Biochemist: The target is a DUF433 domain-containing protein from Planctomycetota, with this sequence: MTTKPTDNSAIELRTNRGGDLRAYVRGTRMRVQDIVIRHQRLGDTAEQIALDQESVSLAQVHAALAYYFENPEAIQKMIREDEEFTARMMSTDLPIAGSPPSHPV

The starting minibinder is: PSEKELKRILKKEGEDLIKKLAKELGISPKELKKVLSKEFLEDLENKPEKTISRVKDNPDKIIGALAEFIANQ

Computed backbone of the complex, before any changes:
Amino acid sequence: MTTKPTDNSAIELRTNRGGDLRAYVRGTRMRVQDIVIRHQRLGDTAEQIALDQESVSLAQVHAALAYYFENPEAIQKMIREDEEFTARMMSTDLPIAGSPPSHPV
Amino acid sequence: PSEKELKRILKKEGEDLIKKLAKELGISPKELKKVLSKEFLEDLENKPEKTISRVKDNPDKIIGALAEFIANQ
Repeated sequence: MTTKPTDNSAIELRTNRGGDLRAYVRGTRMRVQDIVIRHQRLGDTAEQIALDQESVSLAQVHAALAYYFENPEAIQKMIREDEEFTARMMSTDLPIAGSPPSHPV
Repeated sequence: PSEKELKRILKKEGEDLIKKLAKELGISPKELKKVLSKEFLEDLENKPEKTISRVKDNPDKIIGALAEFIANQ
């Protein structure tokens, strides 16, 4: 008996308004990538994630993680794209003491 | 909707997004635009549907990153 649900039954792919494909826990706004960041980077257990996230059950958190392990490159690309977007939103020129003078260009 | 009407709607939605972010950050929209990169503002003007969608996909992370950036200025 496999305990692994099919990825299609718990995880759905949706295209947002901007045309970006994202993986979601079915019936929710919880993205697989958000669960992955909490689990893989922040060290939260699946149980902690489910307790903190009212919209998803523990079974759904595990389904999202299973989806990630089956589709690691796709999910990592989505994460990287969001991180690059966030970094681009803010001015990259921080004031620093002794900033060089501009020259004609 | 027509192309002209869609552009008008998206321009207003972009302006409303800036006002909402500024409100959440406790600053004026004018102050927020100084924090935002020229590249982001150009993207909001030139690719509004995609740009707005990306902000709305994870607004709490966006607000947190902006707040941290502002605090470090």

Structural biologist: Every structure and every effect on binding here is a computational prediction, not a measurement.

Biochemist: I claim that the binder with K47N and K61Y binds better than the starting design, our baseline. Agree or disagree?

Structural biologist: Disagree; it is predicted to bind far worse. Loop position 47 has no steady target contact before or after. In helix 4, K61 only grazes the target's I37 and E83, whereas tyrosine rests against T86. Binder Q73 also picks up target L94. This design can't separate the swaps, and we keep neither.

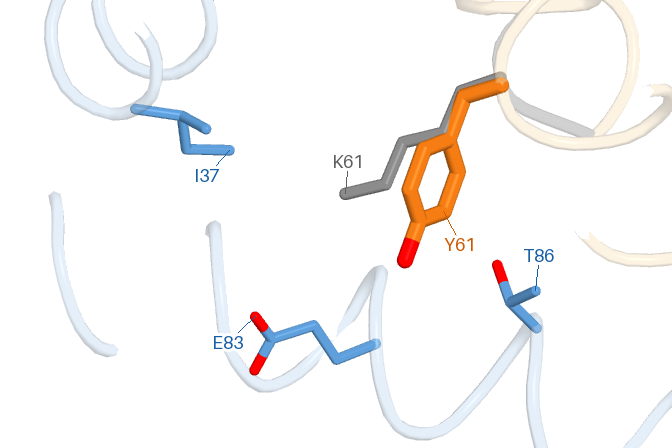
K61Y near target I37, E83 and T86, with the old side chain gray, the new one orange and target residues blue. Only one of the repeated predictions is pictured each time, with dashes for its possible hydrogen bonds; the text follows the consensus of the predictions, so the two can differ.

Biochemist: I'm curious whether L21M leaves the target more firmly bound.

Structural biologist: No, far less firmly in the prediction, which finds no reliable binding position. L21, in helix 1, has no steady target contact, so the contacts don't explain this. Perhaps leucine supports the binder's own fold.

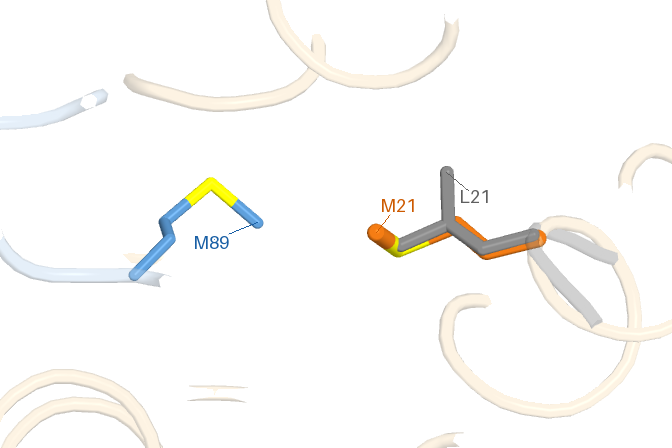
L21M laid onto the baseline pose, near target M89.

Biochemist: Can you tell me whether E39D with A65K damages the interface?

Structural biologist: No, predicted binding holds about level. E39, in helix 3, lies against the target's R88, and aspartate keeps that contact and adds a salt bridge. A65, in helix 4, skims target T86 and M90, while lysine settles against T86. Binder F69 loses target L94. With no net gain, the baseline stays.

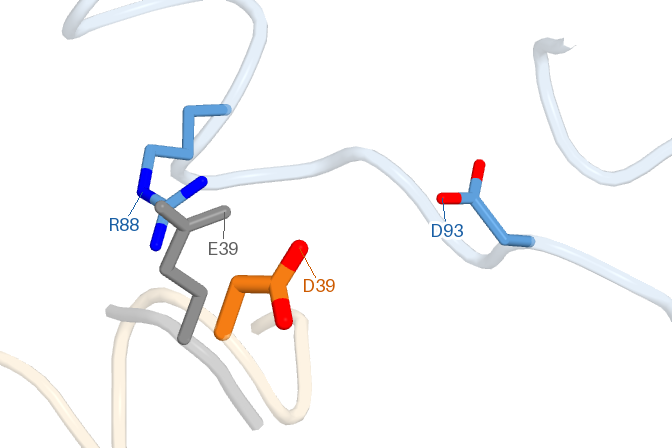
E39D with target R88 and D93.

Biochemist: Could L44M weaken the interaction?

Structural biologist: Unlikely; it is expected to stay similar. Neither side chain at this helix 3 position steadily touches the target, and both are hydrophobic. We keep leucine.

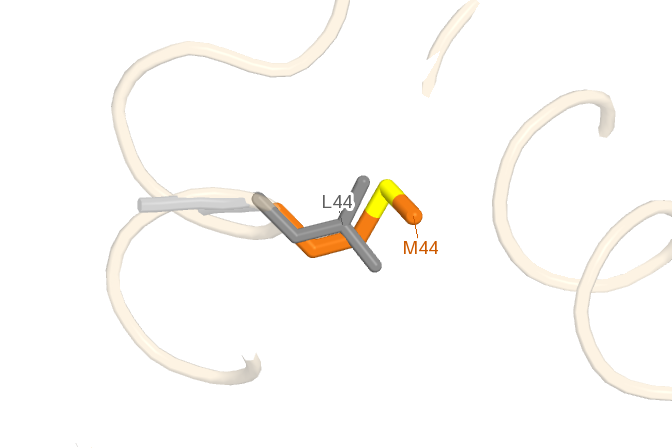
L44M, with no target residue close enough to draw.

Biochemist: Is S37V with V55M likely to be harmful?

Structural biologist: Yes, severely so in the prediction, with no dependable pose left. The binder's loop residue S37 hydrogen-bonds to the backbone of target R88, pairs backbone to backbone with M89 and touches M90. Valine lacks serine's hydroxyl. V55, in helix 4, sits against target F85, where a longer methionine may not fit. Either swap could be responsible.

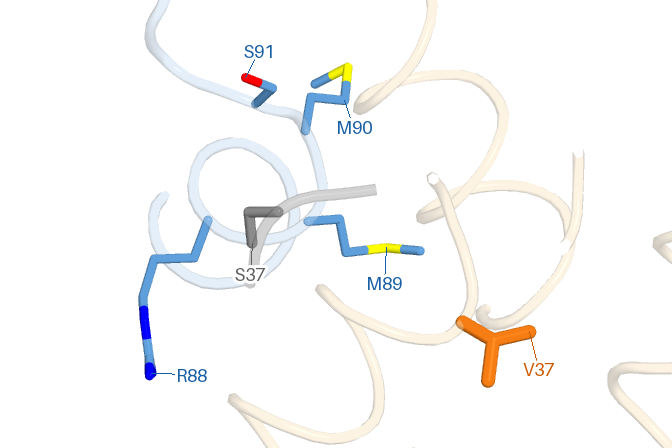
S37V laid onto the baseline pose, beside target R88, M89, M90 and S91.

Biochemist: Is binding lost with N58K and A65W?

Structural biologist: Yes, predicted binding falls steeply, and the binder can't be placed with confidence. N58, in helix 4, touches the target's R31, so lysine may bring like charges together. Tryptophan may also crowd target T86 and M90, which alanine only skims. Neither explanation is isolated.

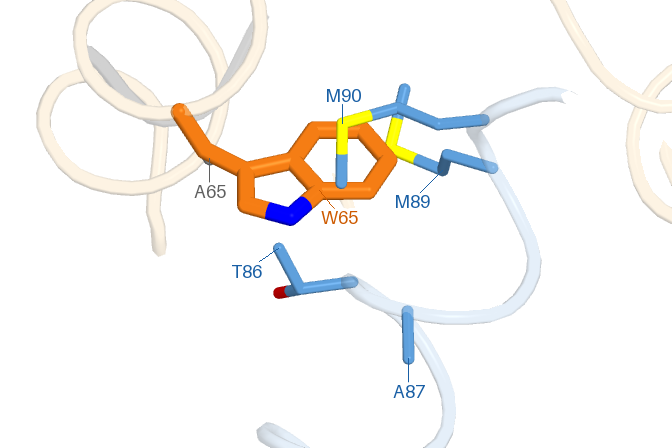
A65W laid onto the baseline pose, near target T86, A87, M89 and M90.

Biochemist: My claim is that L66E improves on the baseline. Do you agree?

Structural biologist: I disagree; modelled binding is far worse, with no convincing pose. L66, in helix 4, nestles against the target's M90. Glutamate puts a charge into that hydrophobic contact, which is probably costly.

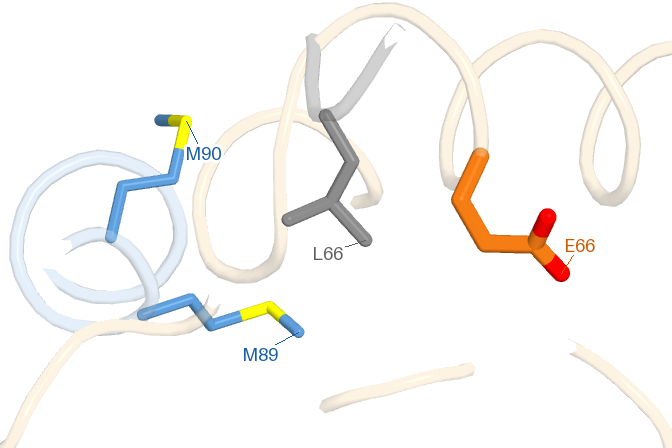
L66E laid onto the baseline pose, beside target M89 and M90.

Biochemist: I'd appreciate your insight on whether E49Q with Q73E holds the target more firmly.

Structural biologist: No, less firmly, as computed. E49, in helix 4, lies along the target's R17, and glutamine instead hydrogen-bonds to that residue's backbone. At the binder's tail, Q73 brushes target L94 and P95, and glutamate brushes only L94. The new hydrogen bond isn't enough, though I can't assign the loss to either swap.

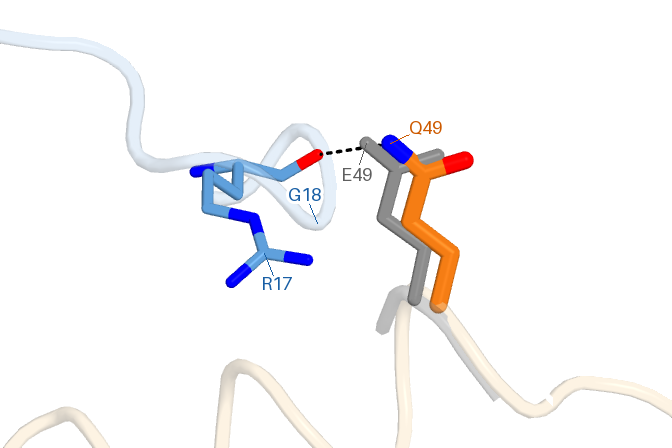
E49Q with target R17 and G18.

Biochemist: Would E49L with D57H damage the interface?

Structural biologist: Yes, predicted binding suffers badly, and no trustworthy pose emerges. Leucine replaces the glutamate beside target R17. Further along helix 4, D57 hydrogen-bonds to target N16, a bond the bulkier histidine may not reproduce. The two effects can't be told apart, so the starting design is still the baseline.

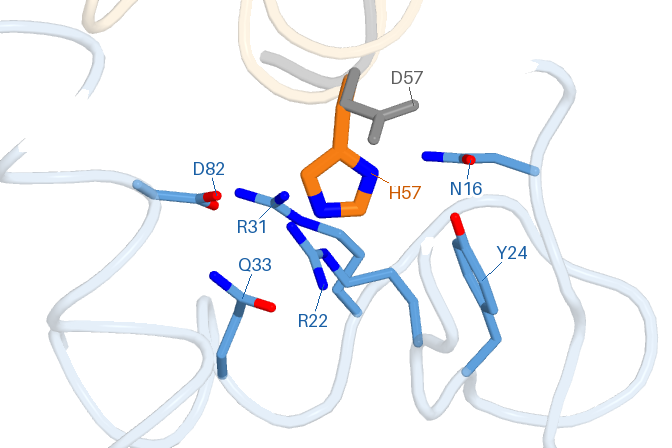
D57H laid onto the baseline pose, among target N16, R22, Y24, R31, Q33 and D82.

Biochemist: Could K47N with E49I weaken the interaction?

Structural biologist: Unlikely; the pair is predicted to strengthen it. N47 still has no steady target contact. I49 rests against target R17 as glutamate did, plausibly suiting the hydrocarbon stretch of the arginine. Binder R54 gains a hydrogen bond to the backbone of target E81 and a salt bridge with D82. Neither swap earns the credit alone, and both enter the new baseline.

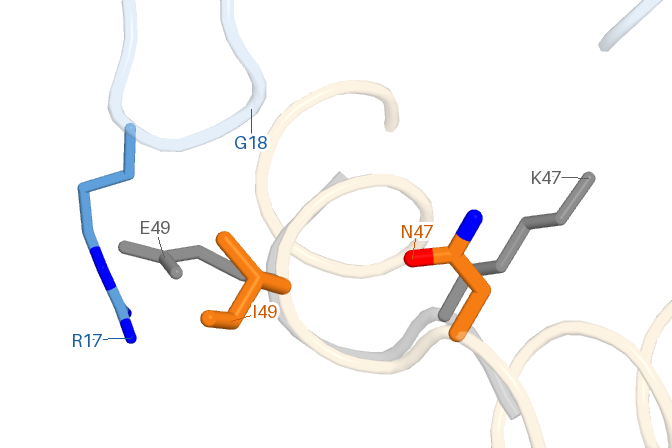
E49I and K47N, with target R17 and G18.

Biochemist: Is K61Y alone likely to be harmful on this baseline?

Structural biologist: Yes, it is predicted to be very harmful. K61 sits near the target's like-charged R31, yet trading it for a tyrosine against T86 doesn't help. Binder K50 gains a hydrogen bond to the backbone of target G18, but R54 loses its links to E81 and D82. The ring may shift helix 4, and could account for the first design's drop too. Lysine stays.

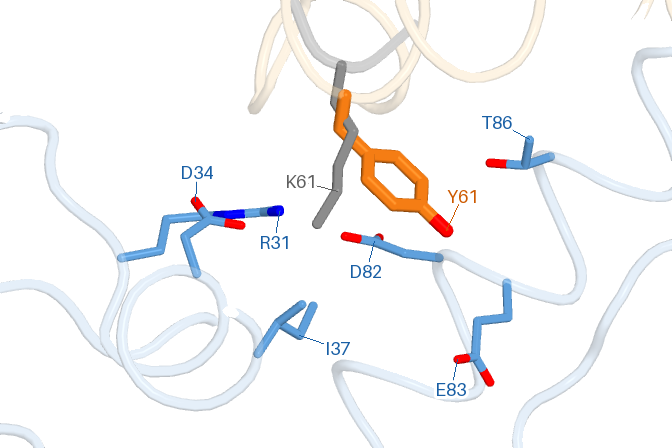
K61Y among target R31, D34, I37, D82, E83 and T86.

Biochemist: Is binding lost with P59F?

Structural biologist: No, the prediction shows a gain. Neither residue steadily contacts the target, so the effect looks indirect: removing proline may let helix 4 settle differently. Binder E39 gains a salt bridge with target R88, K50 hydrogen-bonds to the G18 backbone, and S53 meets R17. Binder R54 loses its bond to the E81 backbone and its snug fit against D20, but moves away from the like-charged R22. P59F joins the baseline.

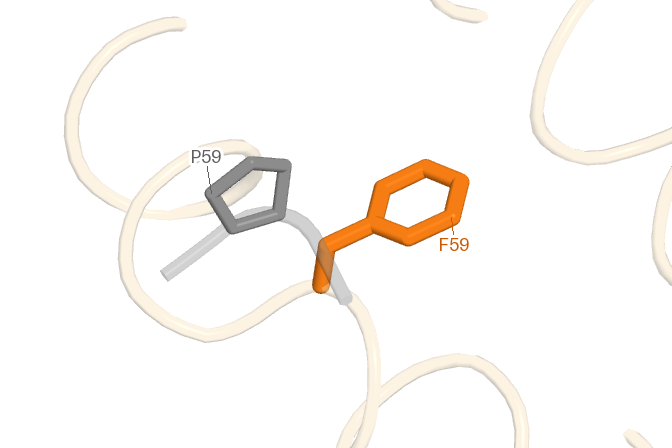
P59F, with no target residue near enough to show.

Biochemist: I claim R54K makes a better binder than that baseline. Agree or disagree?

Structural biologist: Disagree; they are predicted to be about equal. R54, in helix 4, forms a salt bridge with target D20 and leans on F85, but lies near the positive R88. Lysine keeps only the F85 contact. Losing an attraction and a repulsion may cancel out, and arginine stays.

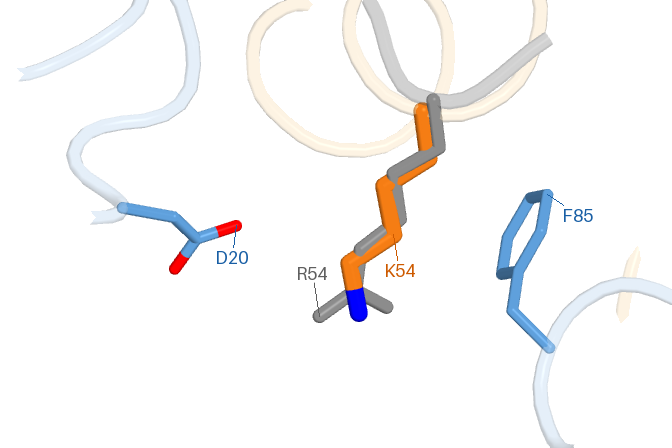
R54K with target D20 and F85.

Biochemist: I wonder whether E39W with D43E leaves the target more firmly bound.

Structural biologist: No, about as firmly in the prediction. Tryptophan gives up the salt bridge with target R88 but lies against both R88 and F85, perhaps an even trade. Position 43, also in helix 3, has no steady contact with either acid. Neither swap is kept.

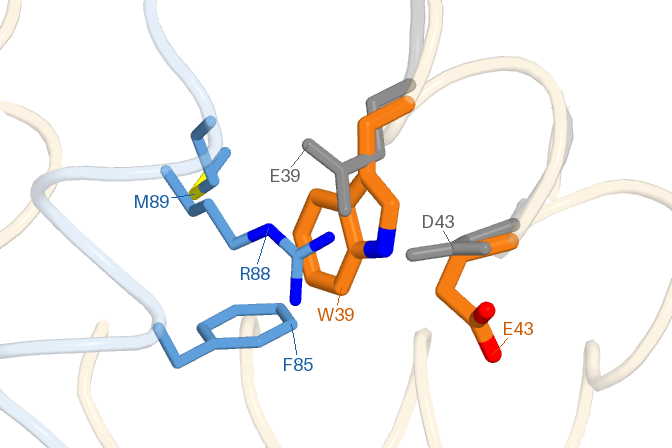
E39W and D43E, with target F85, R88 and M89.

Biochemist: Can you say whether L66F damages the interface?

Structural biologist: No, binding is expected to hold, without improving. Phenylalanine keeps the contact with target M90 and reaches M89, while binder E39 loses its salt bridge with R88. Given the glutamate result, hydrophobic character seems to matter more here than exact shape. Leucine remains.

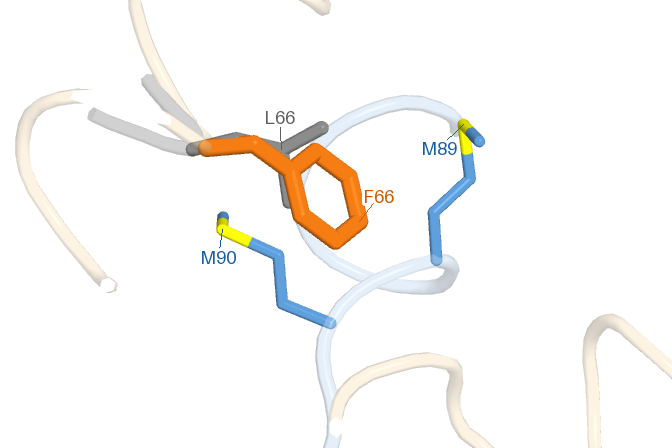
L66F against target M89 and M90.

Biochemist: Could L36F weaken the interaction?

Structural biologist: Unlikely; computed binding stays similar. Both side chains at this loop position touch the target's M89, while binder S53 loses its contact with R17. The larger ring offers no evident advantage, so the baseline stands.

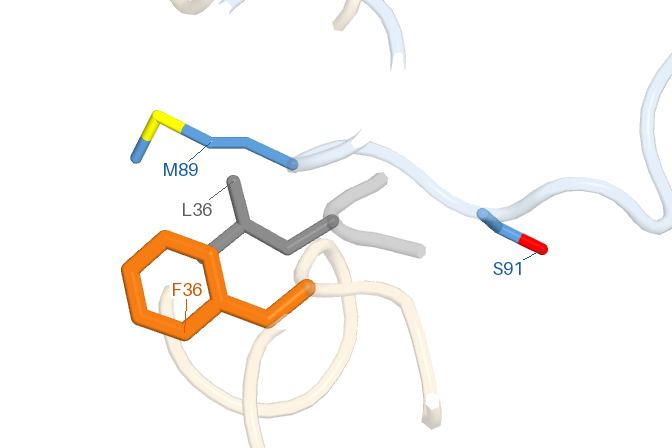
L36F near target M89 and S91.

Biochemist: Is E39Q likely to be harmful?

Structural biologist: No, it is predicted to be neutral, and we don't adopt it. Glutamine loses the salt bridge with target R88 and makes no steady contact at all. That suggests the bridge contributes little, in line with the aspartate and tryptophan designs.

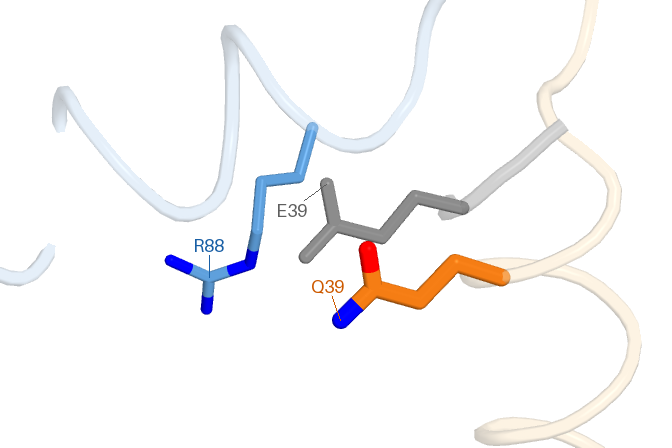
E39Q beside target R88.

Biochemist: Is binding lost with A65R?

Structural biologist: No, it is preserved in the prediction. In this baseline A65 touches target M90, and arginine keeps that contact and adds T86. As with lysine, a long flexible chain seems to fit without helping, so alanine stays.

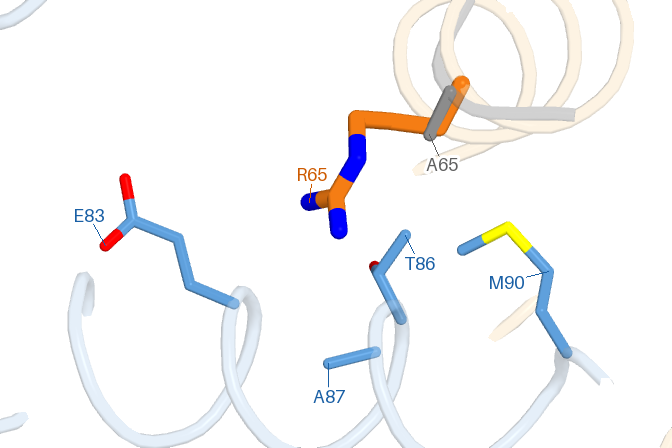
A65R near target E83, T86, A87 and M90.

Biochemist: Which design comes out best, then?

Structural biologist: The one carrying K47N, E49I and P59F, predicted to bind far better than the start, with a confidently modelled interface: PSEKELKRILKKEGEDLIKKLAKELGISPKELKKVLSKEFLEDLENNPIKTISRVKDNFDKIIGALAEFIANQ

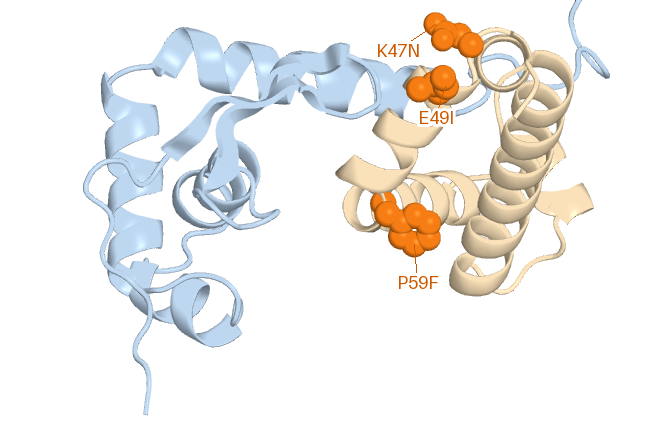
The final complex, with the target pale blue, the binder pale orange and the side chains that differ from the start as orange spheres.

Biochemist: What does this target want from a binder?

Structural biologist: The predictions favor hydrophobic cover for the target's F85, M89 and M90, supplied by binder L36, F40, V55, I62, L66 and F69. Beside that patch, binder V35 and S37 hydrogen-bond to the target backbone, so a small polar residue at 37 looks prudent.

Helix 4 supplies polar partners too: K50 and R54 for target D20, D57 for N16, N58 for R31 and K61 for D34. The predictions also favor isoleucine at 49 against target R17, together with N47, and phenylalanine over proline at 59. Binder position 39 is forgiving, and conservative swaps at 36, 44 and 54 change little.

They argue against glutamate at 66, tyrosine at 61 and methionine at 21. S37V with V55M, N58K with A65W, E49L with D57H and, less severely, E49Q with Q73E are disfavored as pairs. Extra contacts alone don't ensure better predicted binding.